# Side-chain swaps in a minibinder against a Flavobacteriales protein

## The starting design

The starting design is a 91-residue helical minibinder that lays its third and fourth helices against a carboxypeptidase regulatory-like domain-containing protein from a Flavobacteriales bacterium. All structures and outcomes here are computed predictions, untested by experiment.

Target sequence: MKKYVTGALVMGVLFSACEKEPGVGGKAEIRGHVYTVEYDDFTEQPTGVAYYTPEHRVYIVYGDNDHFDDDTRTGPDGEFRFSWLRKGSYRVFTYSECHPDSCDSGVKEVRFSVEIEDRKEVRELPDLVIENW

Starting binder sequence: GSFEEELYEVFKSFDDDETFEEMFNKMVDLAKKNGYTVDKEKVSEVITIMYPVLLFAAKSGEFDDPEMQKMARKMAKRFVKMLKRQNKKQQ

Computed backbone of the complex, before any changes:
Amino acid sequence: MKKYVTGALVMGVLFSACEKEPGVGGKAEIRGHVYTVEYDDFTEQPTGVAYYTPEHRVYIVYGDNDHFDDDTRTGPDGEFRFSWLRKGSYRVFTYSECHPDSCDSGVKEVRFSVEIEDRKEVRELPDLVIENW
Amino acid sequence: GSFEEELYEVFKSFDDDETFEEMFNKMVDLAKKNGYTVDKEKVSEVITIMYPVLLFAAKSGEFDDPEMQKMARKMAKRFVKMLKRQNKKQQ
Repeated sequence: MKKYVTGALVMGVLFSACEKEPGVGGKAEIRGHVYTVEYDDFTEQPTGVAYYTPEHRVYIVYGDNDHFDDDTRTGPDGEFRFSWLRKGSYRVFTYSECHPDSCDSGVKEVRFSVEIEDRKEVRELPDLVIENW
Repeated sequence: GSFEEELYEVFKSFDDDETFEEMFNKMVDLAKKNGYTVDKEKVSEVITIMYPVLLFAAKSGEFDDPEMQKMARKMAKRFVKMLKRQNKKQQ
């Protein structure tokens, strides 16, 4: 019986009356790391070189916007953060290189969707794993 | 390749308010100038992915950034590879 969301009481009473939009203006934080895996584009195998990636751009989308709302760069240890967030839905993404035979643009998106449910939450994402080809 | 280098220079030349249509036309025109027949549907799909990356770079001045330069060169290389592949299939 997980097919249906529980009734309208949960949806209609609480969220539309009391919630502010996702975005800056709160106390929550989303953080994580960017991690690079090196590939050899001839053998199509990992080289065995991998590292946390400094100076890599990471983007955040507030709620259901169809564009990113802010960006930051990873620090020397590959860490990024987006601070002062309100509760709500977010998508955090970055760009990666991609497989030479199946990626004609040369770029792909690496993305996590995250829901911040506590005003002071500090959310650590799984690593944003990118590829170097 | 000189086509690959020309394409990279076109990427660096985009305005910070470049529209999708403007970017598409510049890239298609360059491909035709270099002797390629263009499958507009496939190229549109590929540029749809490239467009937000390249537009952000233009808006933020990120083409001075080595990371962005590396990514843009890879994007140019892959675009040329795709055109070569398509033109072999039509022979």

Both helices grip the target loop running from Glu97 to Val107, with binder Lys42 and Arg85 forming salt bridges to its Asp104. The end of helix 3 and the following binder loop reach target strands bearing Arg57, Tyr59 and Arg73. Each trial swaps binder residues in the incumbent, the best design so far.

## Trial 1: Lys70Leu

Lys70Leu is likely to be highly detrimental to binding, relative to the incumbent. On helix 4, the lysine forms a salt bridge with target Glu97 and a hydrogen bond with target Asn132. Leucine can make neither, which may explain why the variant has no reliable pose.

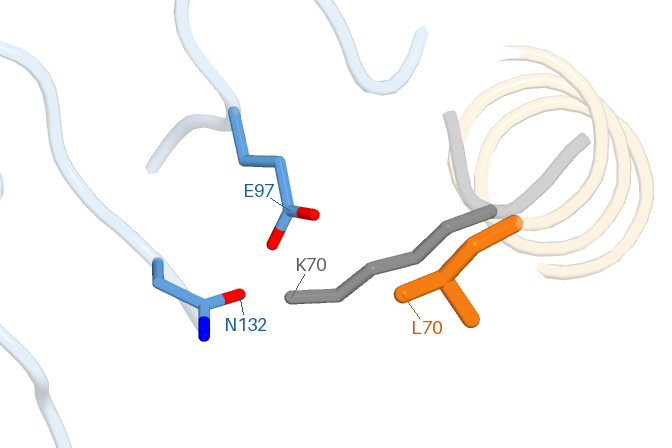
Lys70Leu laid onto the incumbent's pose near target Glu97 and Asn132, with the old side chain gray, the new one orange and target residues blue. Each close-up shows one of several predicted models, with close polar atoms joined by dashes; the text goes by what most predictions agree on, which may be fewer bonds.

## Trial 2: Lys42Asn + Arg85Val

The sequence containing Lys42Asn + Arg85Val is predicted to bind much more loosely. The original residues converge from different helices on target Asp104, and neither short, neutral replacement keeps a steady contact. Binder Lys70 also loses its hydrogen bond to target Asn132. Leaving the aspartate without its positive partners is a plausible cause, though the swaps cannot be weighed separately.

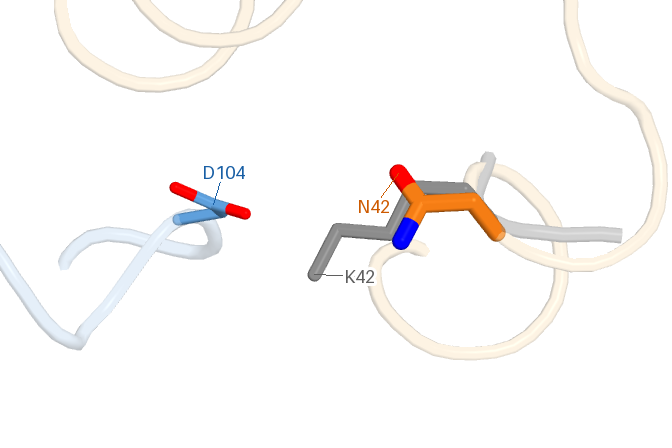
Lys42Asn beside target Asp104.

## Trial 3: Met71Val

Met71Val gives a far worse binder in the prediction. The methionine extends from helix 4 to pack against target Tyr95, Ser96 and Val107, whereas the valine variant cannot be placed with confidence. Valine is probably too short to fill this space, and its branching near the backbone suits a helix poorly.

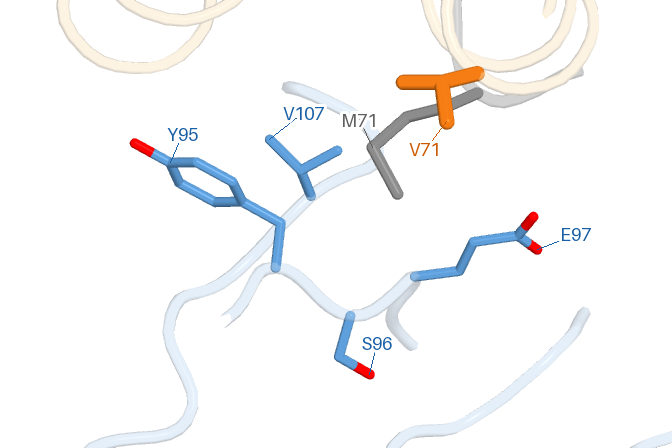
Met71Val among target Tyr95, Ser96, Glu97 and Val107.

## Trial 4: Phe56Trp

With Phe56Trp, modelled target engagement is comparable to the incumbent's. The phenylalanine, on helix 3, lies against target Arg57, Tyr59 and Phe68. Tryptophan keeps the aromatic partners but loses the arginine, so the larger ring appears to add nothing. Phe56 stays.

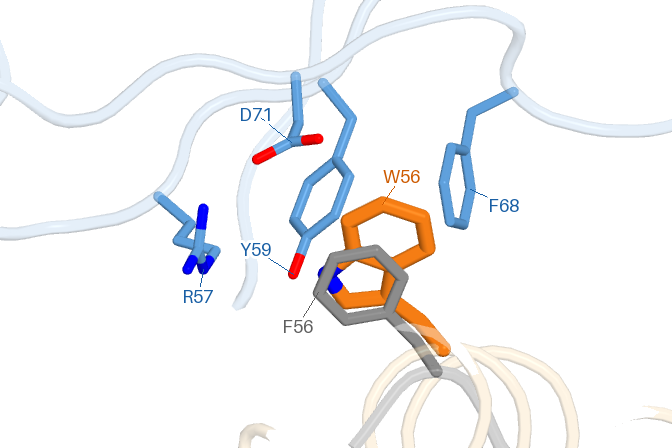
Phe56Trp near target Arg57, Tyr59, Phe68 and Asp71.

## Trial 5: Met50Lys

Versus the incumbent, the Met50Lys variant is probably by far the weaker binder. The methionine on helix 3 packs against target Ser105, and with lysine no dependable pose emerges. Although similar in length, lysine ends in a charge that would be costly to shield from water in a packed site.

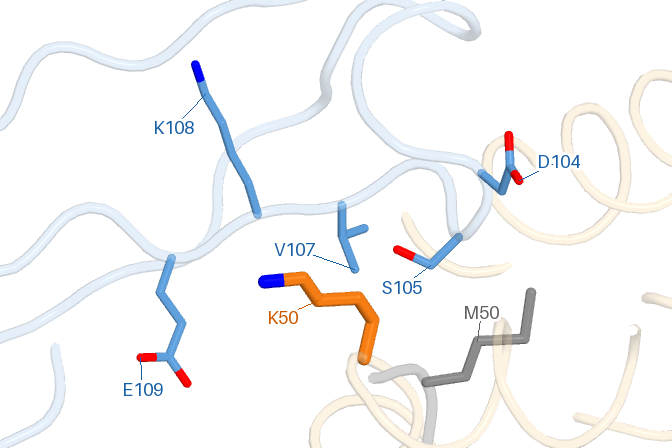
Met50Lys near target Asp104, Ser105 and Val107.

## Trial 6: Ile49Phe + Met50Asn

Ile49Phe + Met50Asn is likely to harm binding severely. These helix 3 neighbours both rest on target Ser105, and replacing them leaves the pose uncertain. A bulky ring could crowd the target loop, while a short amide could leave a gap. Either or both may be responsible.

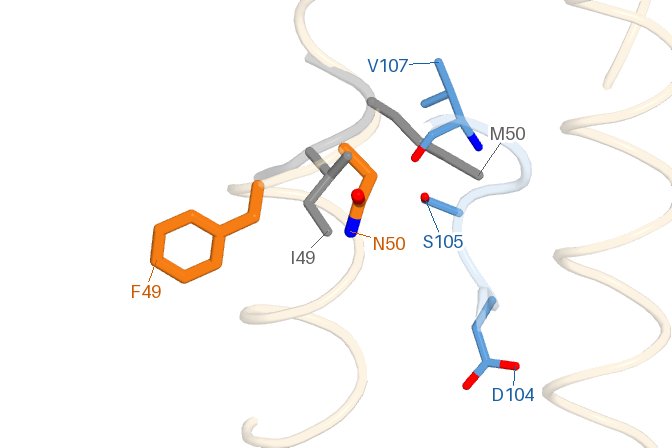
Ile49Phe + Met50Asn laid onto the incumbent's pose near target Asp104, Ser105 and Val107.

## Trial 7: Met71Tyr + Met82His

The sequence containing Met71Tyr + Met82His is expected to bind far less tightly. On helix 4, Met71 meets target Tyr95, Ser96 and Val107, and Met82 meets target Asp104. The variant has no trustworthy pose. Rigid rings may fit poorly where flexible chains did, but this trial cannot apportion the loss.

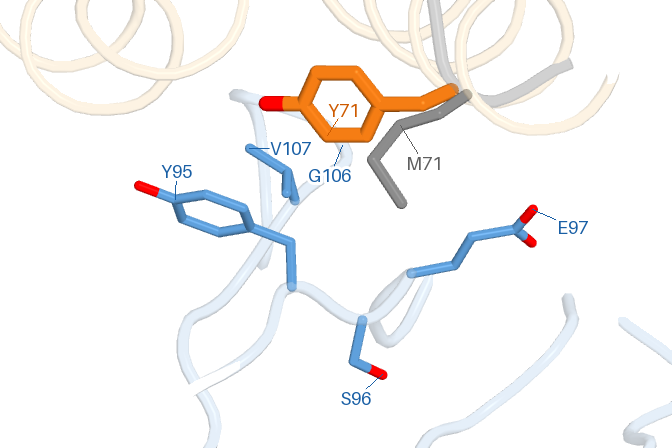
Met71Tyr laid onto the incumbent's pose near target Tyr95, Ser96, Glu97 and Val107.

## Trial 8: Val46Ile

Val46Ile yields a much worse predicted binder. The valine on helix 3 sits against target Asp104 and Ser105. Isoleucine adds just one carbon, yet the complex is no longer modelled convincingly. This suggests a fit with little spare room, although no specific clash is established.

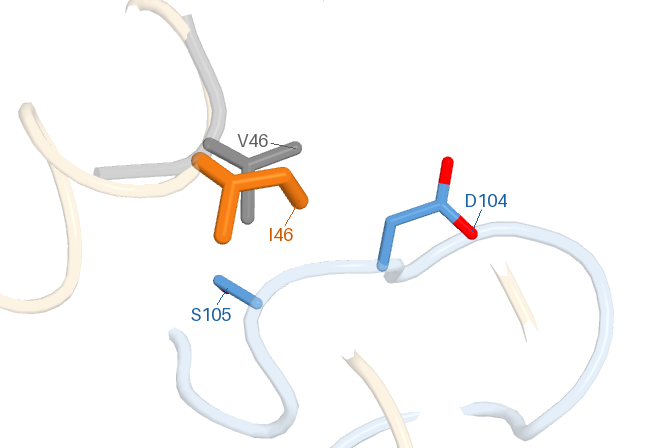
Val46Ile laid onto the incumbent's pose beside target Asp104 and Ser105.

## Trial 9: Phe56Asp

Phe56Asp improves computed target engagement. The aspartate gives up the ring's contact with target Arg57 but still meets Tyr59 and Phe68, and it now packs against and hydrogen-bonds to Tyr95. Binder Ser60 comes to rest on target Arg57. Since a larger ring brought no gain, this site seems to reward a well-placed polar group more than bulk. The variant becomes the incumbent.

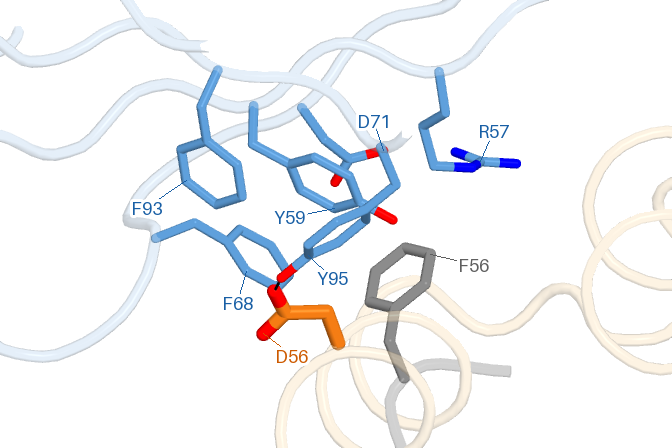
Phe56Asp among target Arg57, Tyr59, Phe68 and Tyr95.

## Trial 10: Arg78Leu

Versus the new incumbent, Arg78Leu is probably a much weaker binder. From helix 4, the arginine hydrogen-bonds to the backbone of target Cys98, His99 and Cys103 and packs on Pro100 and Gly106. Leucine retains only Pro100.

Elsewhere, binder Glu67 leaves target His56 and binder Met82 leaves target Asp104. New links from binder Lys59 to target His67 and binder Glu62 to target Arg73 do not compensate. Arginine's fan of hydrogen-bond donors appears to anchor the target loop.

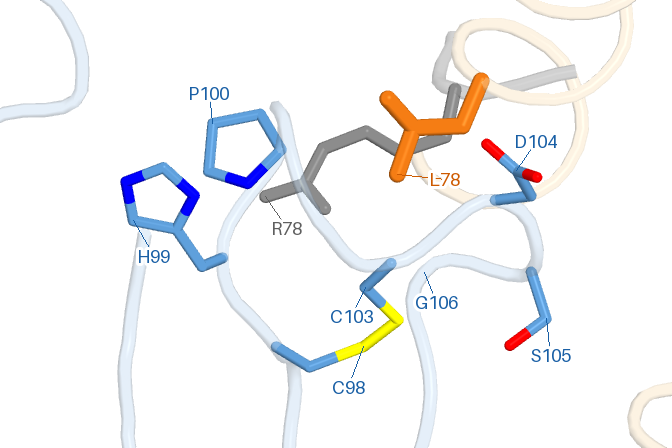
Arg78Leu beside target Cys98, His99, Pro100, Cys103 and Gly106.

## Trial 11: Ser60Ala + Met71Leu

Ser60Ala + Met71Leu is likely beneficial for binding. On helix 3, the serine packed on target Arg57, while alanine only grazes it and its neighbours. Leucine keeps the methionine's contacts with target Glu97 and Val107 but drops Tyr95 and Ser96, and binder Lys74 loses its salt bridge to target Glu97.

These losses do not explain the gain. Alanine may steady the helix, or leucine may offer enough reach with less flexibility, but neither swap is isolated. Both are carried forward.

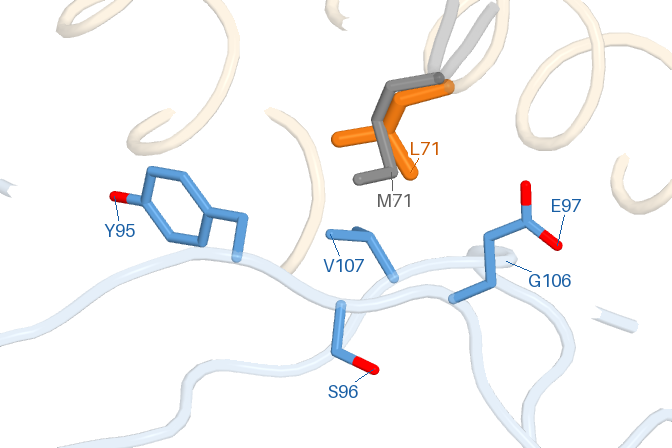
Met71Leu among target Tyr95, Ser96, Glu97 and Val107.

## Trial 12: Glu62Ile

The sequence containing Glu62Ile is predicted to bind more tightly. In the binder loop, the glutamate packs and forms a salt bridge with target Arg57 and hydrogen-bonds to Tyr59. Isoleucine keeps only the packing. Arginine has a hydrocarbon stem, and covering it may be worth more than polar bonds that must compete with water. The swap joins the incumbent.

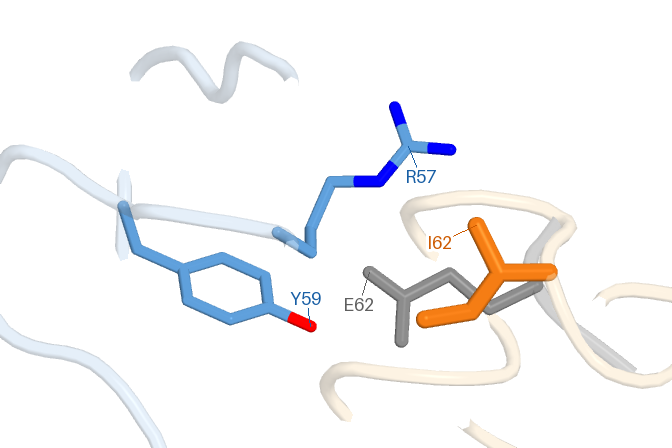
Glu62Ile beside target Arg57 and Tyr59.

## Trial 13: Lys74Asn

Lys74Asn makes a worse binder in the model. Both side chains pack from helix 4 against target Glu97, but the backbone hydrogen bond moves from target Trp133 to Gly106. Binder Asp56 also loses touch with target Tyr59. Lysine's reach seems to matter, even without its earlier salt bridge.

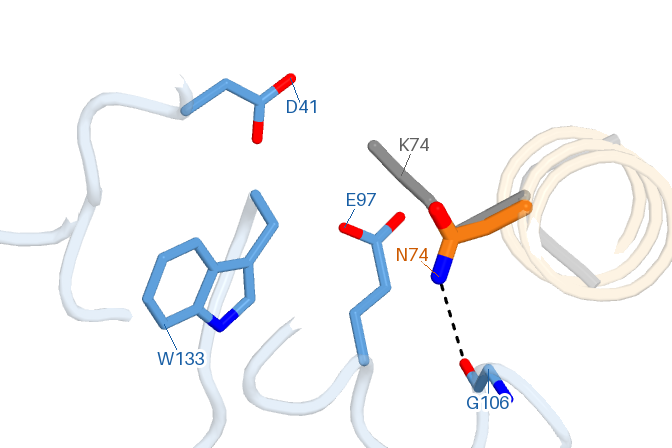
Lys74Asn near target Glu97, Gly106 and Trp133.

## Trial 14: Ile49Val

Ile49Val leaves predicted target engagement about the same. Valine packs from helix 3 on target Ser105 just as isoleucine does, so the extra carbon appears dispensable. The incumbent keeps Ile49.

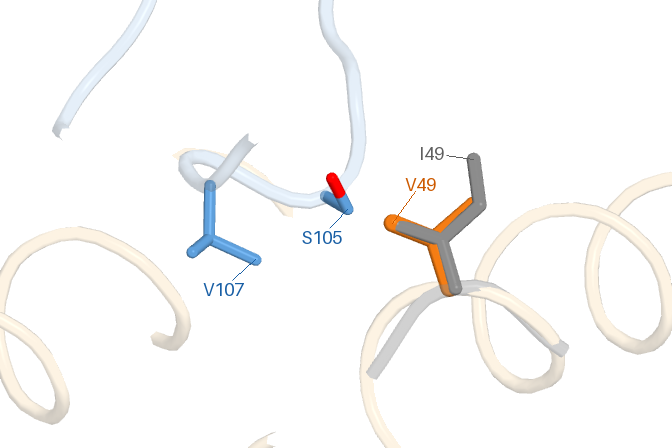
Ile49Val near target Ser105 and Val107.

## Trial 15: Met75Ile

Against the incumbent, the Met75Ile variant is probably much the weaker binder. Both residues pack from helix 4 on target Val107, though binder Asp56 slips off target Tyr59. The contacts hardly explain so large a loss. Isoleucine's stiffer, branched shape may disturb the seating of the helix.

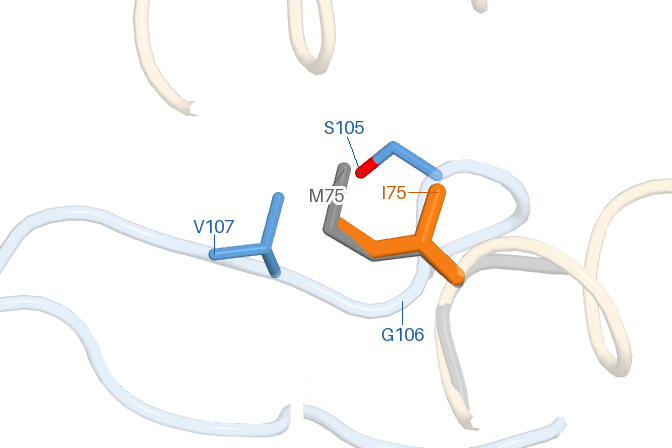
Met75Ile near target Ser105, Gly106 and Val107.

## Trial 16: Pro52Asn + Ile62Asp

Pro52Asn + Ile62Asp is likely detrimental to binding. Position 52, on helix 3, only brushes target Tyr95 before and after. Asp62 trades packing on target Arg57 for salt bridges with Arg57 and Arg73, while binder Asp65 loses its own bridge to Arg57. Binder Lys74 regains its bridge to target Glu97.

The result agrees with a preference for nonpolar packing at position 62, but removing the proline could also reshape the helix.

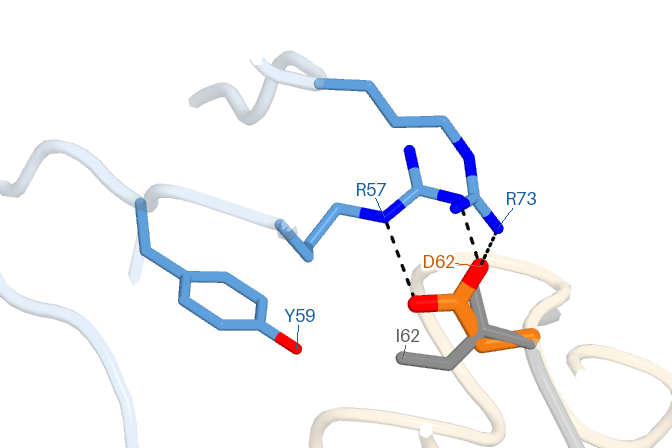
Ile62Asp near target Arg57, Tyr59 and Arg73.

## Trial 17: Lys40Leu

The sequence containing Lys40Leu is expected to bind with essentially unchanged tightness. Neither side chain at this helix 3 position makes lasting contact with the target, which probably explains the indifference. Lys40 is retained.

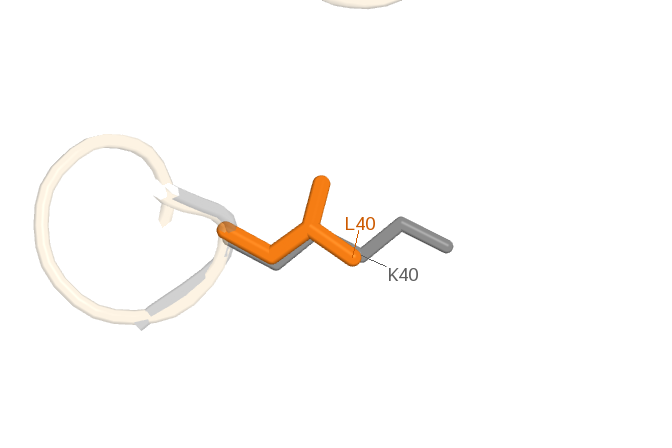
Lys40Leu, with no target residue close enough to be drawn.

## Trial 18: Lys59Arg + Leu71Tyr

Lys59Arg + Leu71Tyr produces a far worse predicted binder. Lys59, on helix 3, hydrogen-bonds to target His67 and the Phe68 backbone and packs on Phe68, whereas the arginine only skims His67. Tyr71 leaves target Val107, spreads across His56, Tyr95, Ser96 and Glu97, and hydrogen-bonds to the Tyr95 backbone.

Binder Lys42 and Lys74 gain contacts, but binder Asp56 loses target Tyr59 and binder Glu67 loses its hydrogen bond to target His56. The ring may win its contacts by displacing the rest of the interface.

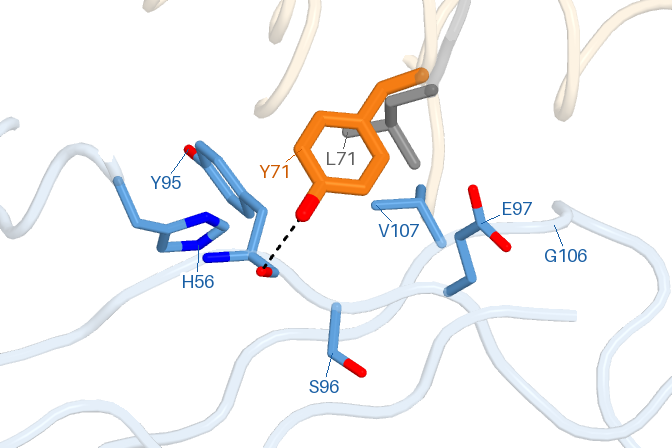
Leu71Tyr among target His56, Tyr95, Ser96, Glu97 and Val107.

## Trial 19: Lys59Arg

With Lys59Arg alone, computed target engagement is comparable to the incumbent's. The arginine lacks the lysine's hydrogen bonds but packs on target His67 and Phe68, apparently a fair exchange. This points to Leu71Tyr as the main source of the previous trial's loss. Lys59 stays.

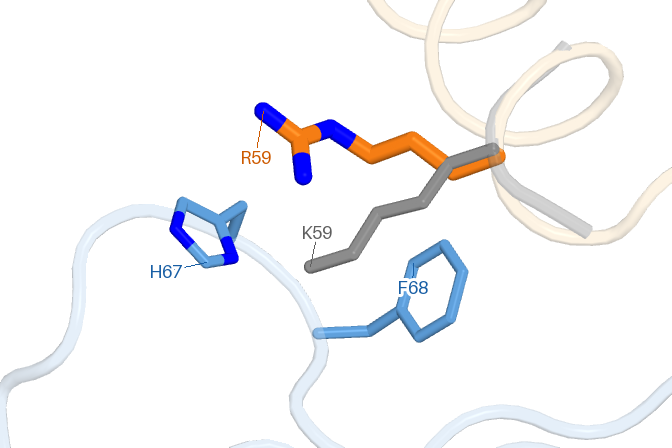
Lys59Arg beside target His67 and Phe68.

## The final design

The best design carries Phe56Asp + Ser60Ala + Glu62Ile + Met71Leu. It has a confidently modelled interface and is predicted to bind far better than the start.

Final binder sequence: GSFEEELYEVFKSFDDDETFEEMFNKMVDLAKKNGYTVDKEKVSEVITIMYPVLLDAAKAGIFDDPEMQKLARKMAKRFVKMLKRQNKKQQ

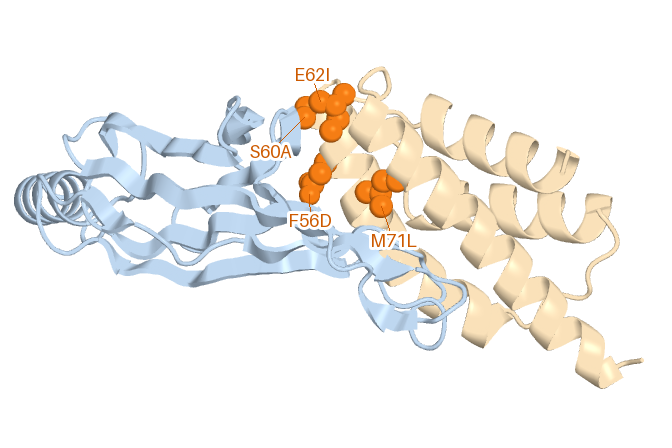
The final complex, with the target pale blue, the binder pale orange and side chains that differ from the start as orange spheres.

## What this target wants

The predictions favor long, positive side chains around the target's Glu97 to Val107 loop. Binder Arg78 holds its backbone, Lys70 pairs with its Glu97, and Lys42 and Arg85, tested only together, flank its Asp104. Binder Lys74 reaches the backbone of target Trp133. Shorter, neutral replacements at these sites are best avoided.

They also favor closely fitted nonpolar residues against target Ser105 and Val107: binder Val46, Met50 and Met75, isoleucine or valine at 49, and leucine at 71, adopted alongside Ala60. Avoid a positive charge at 50, isoleucine at 46 or 75, and valine or tyrosine at 71.

Toward the target's strands, the models prefer aspartate at binder position 56, bonded to target Tyr95, and isoleucine at 62, resting on target Arg57, while position 59 accepts lysine or arginine. Throughout, the shape and placement of a side chain appear to matter more than how many contacts it makes.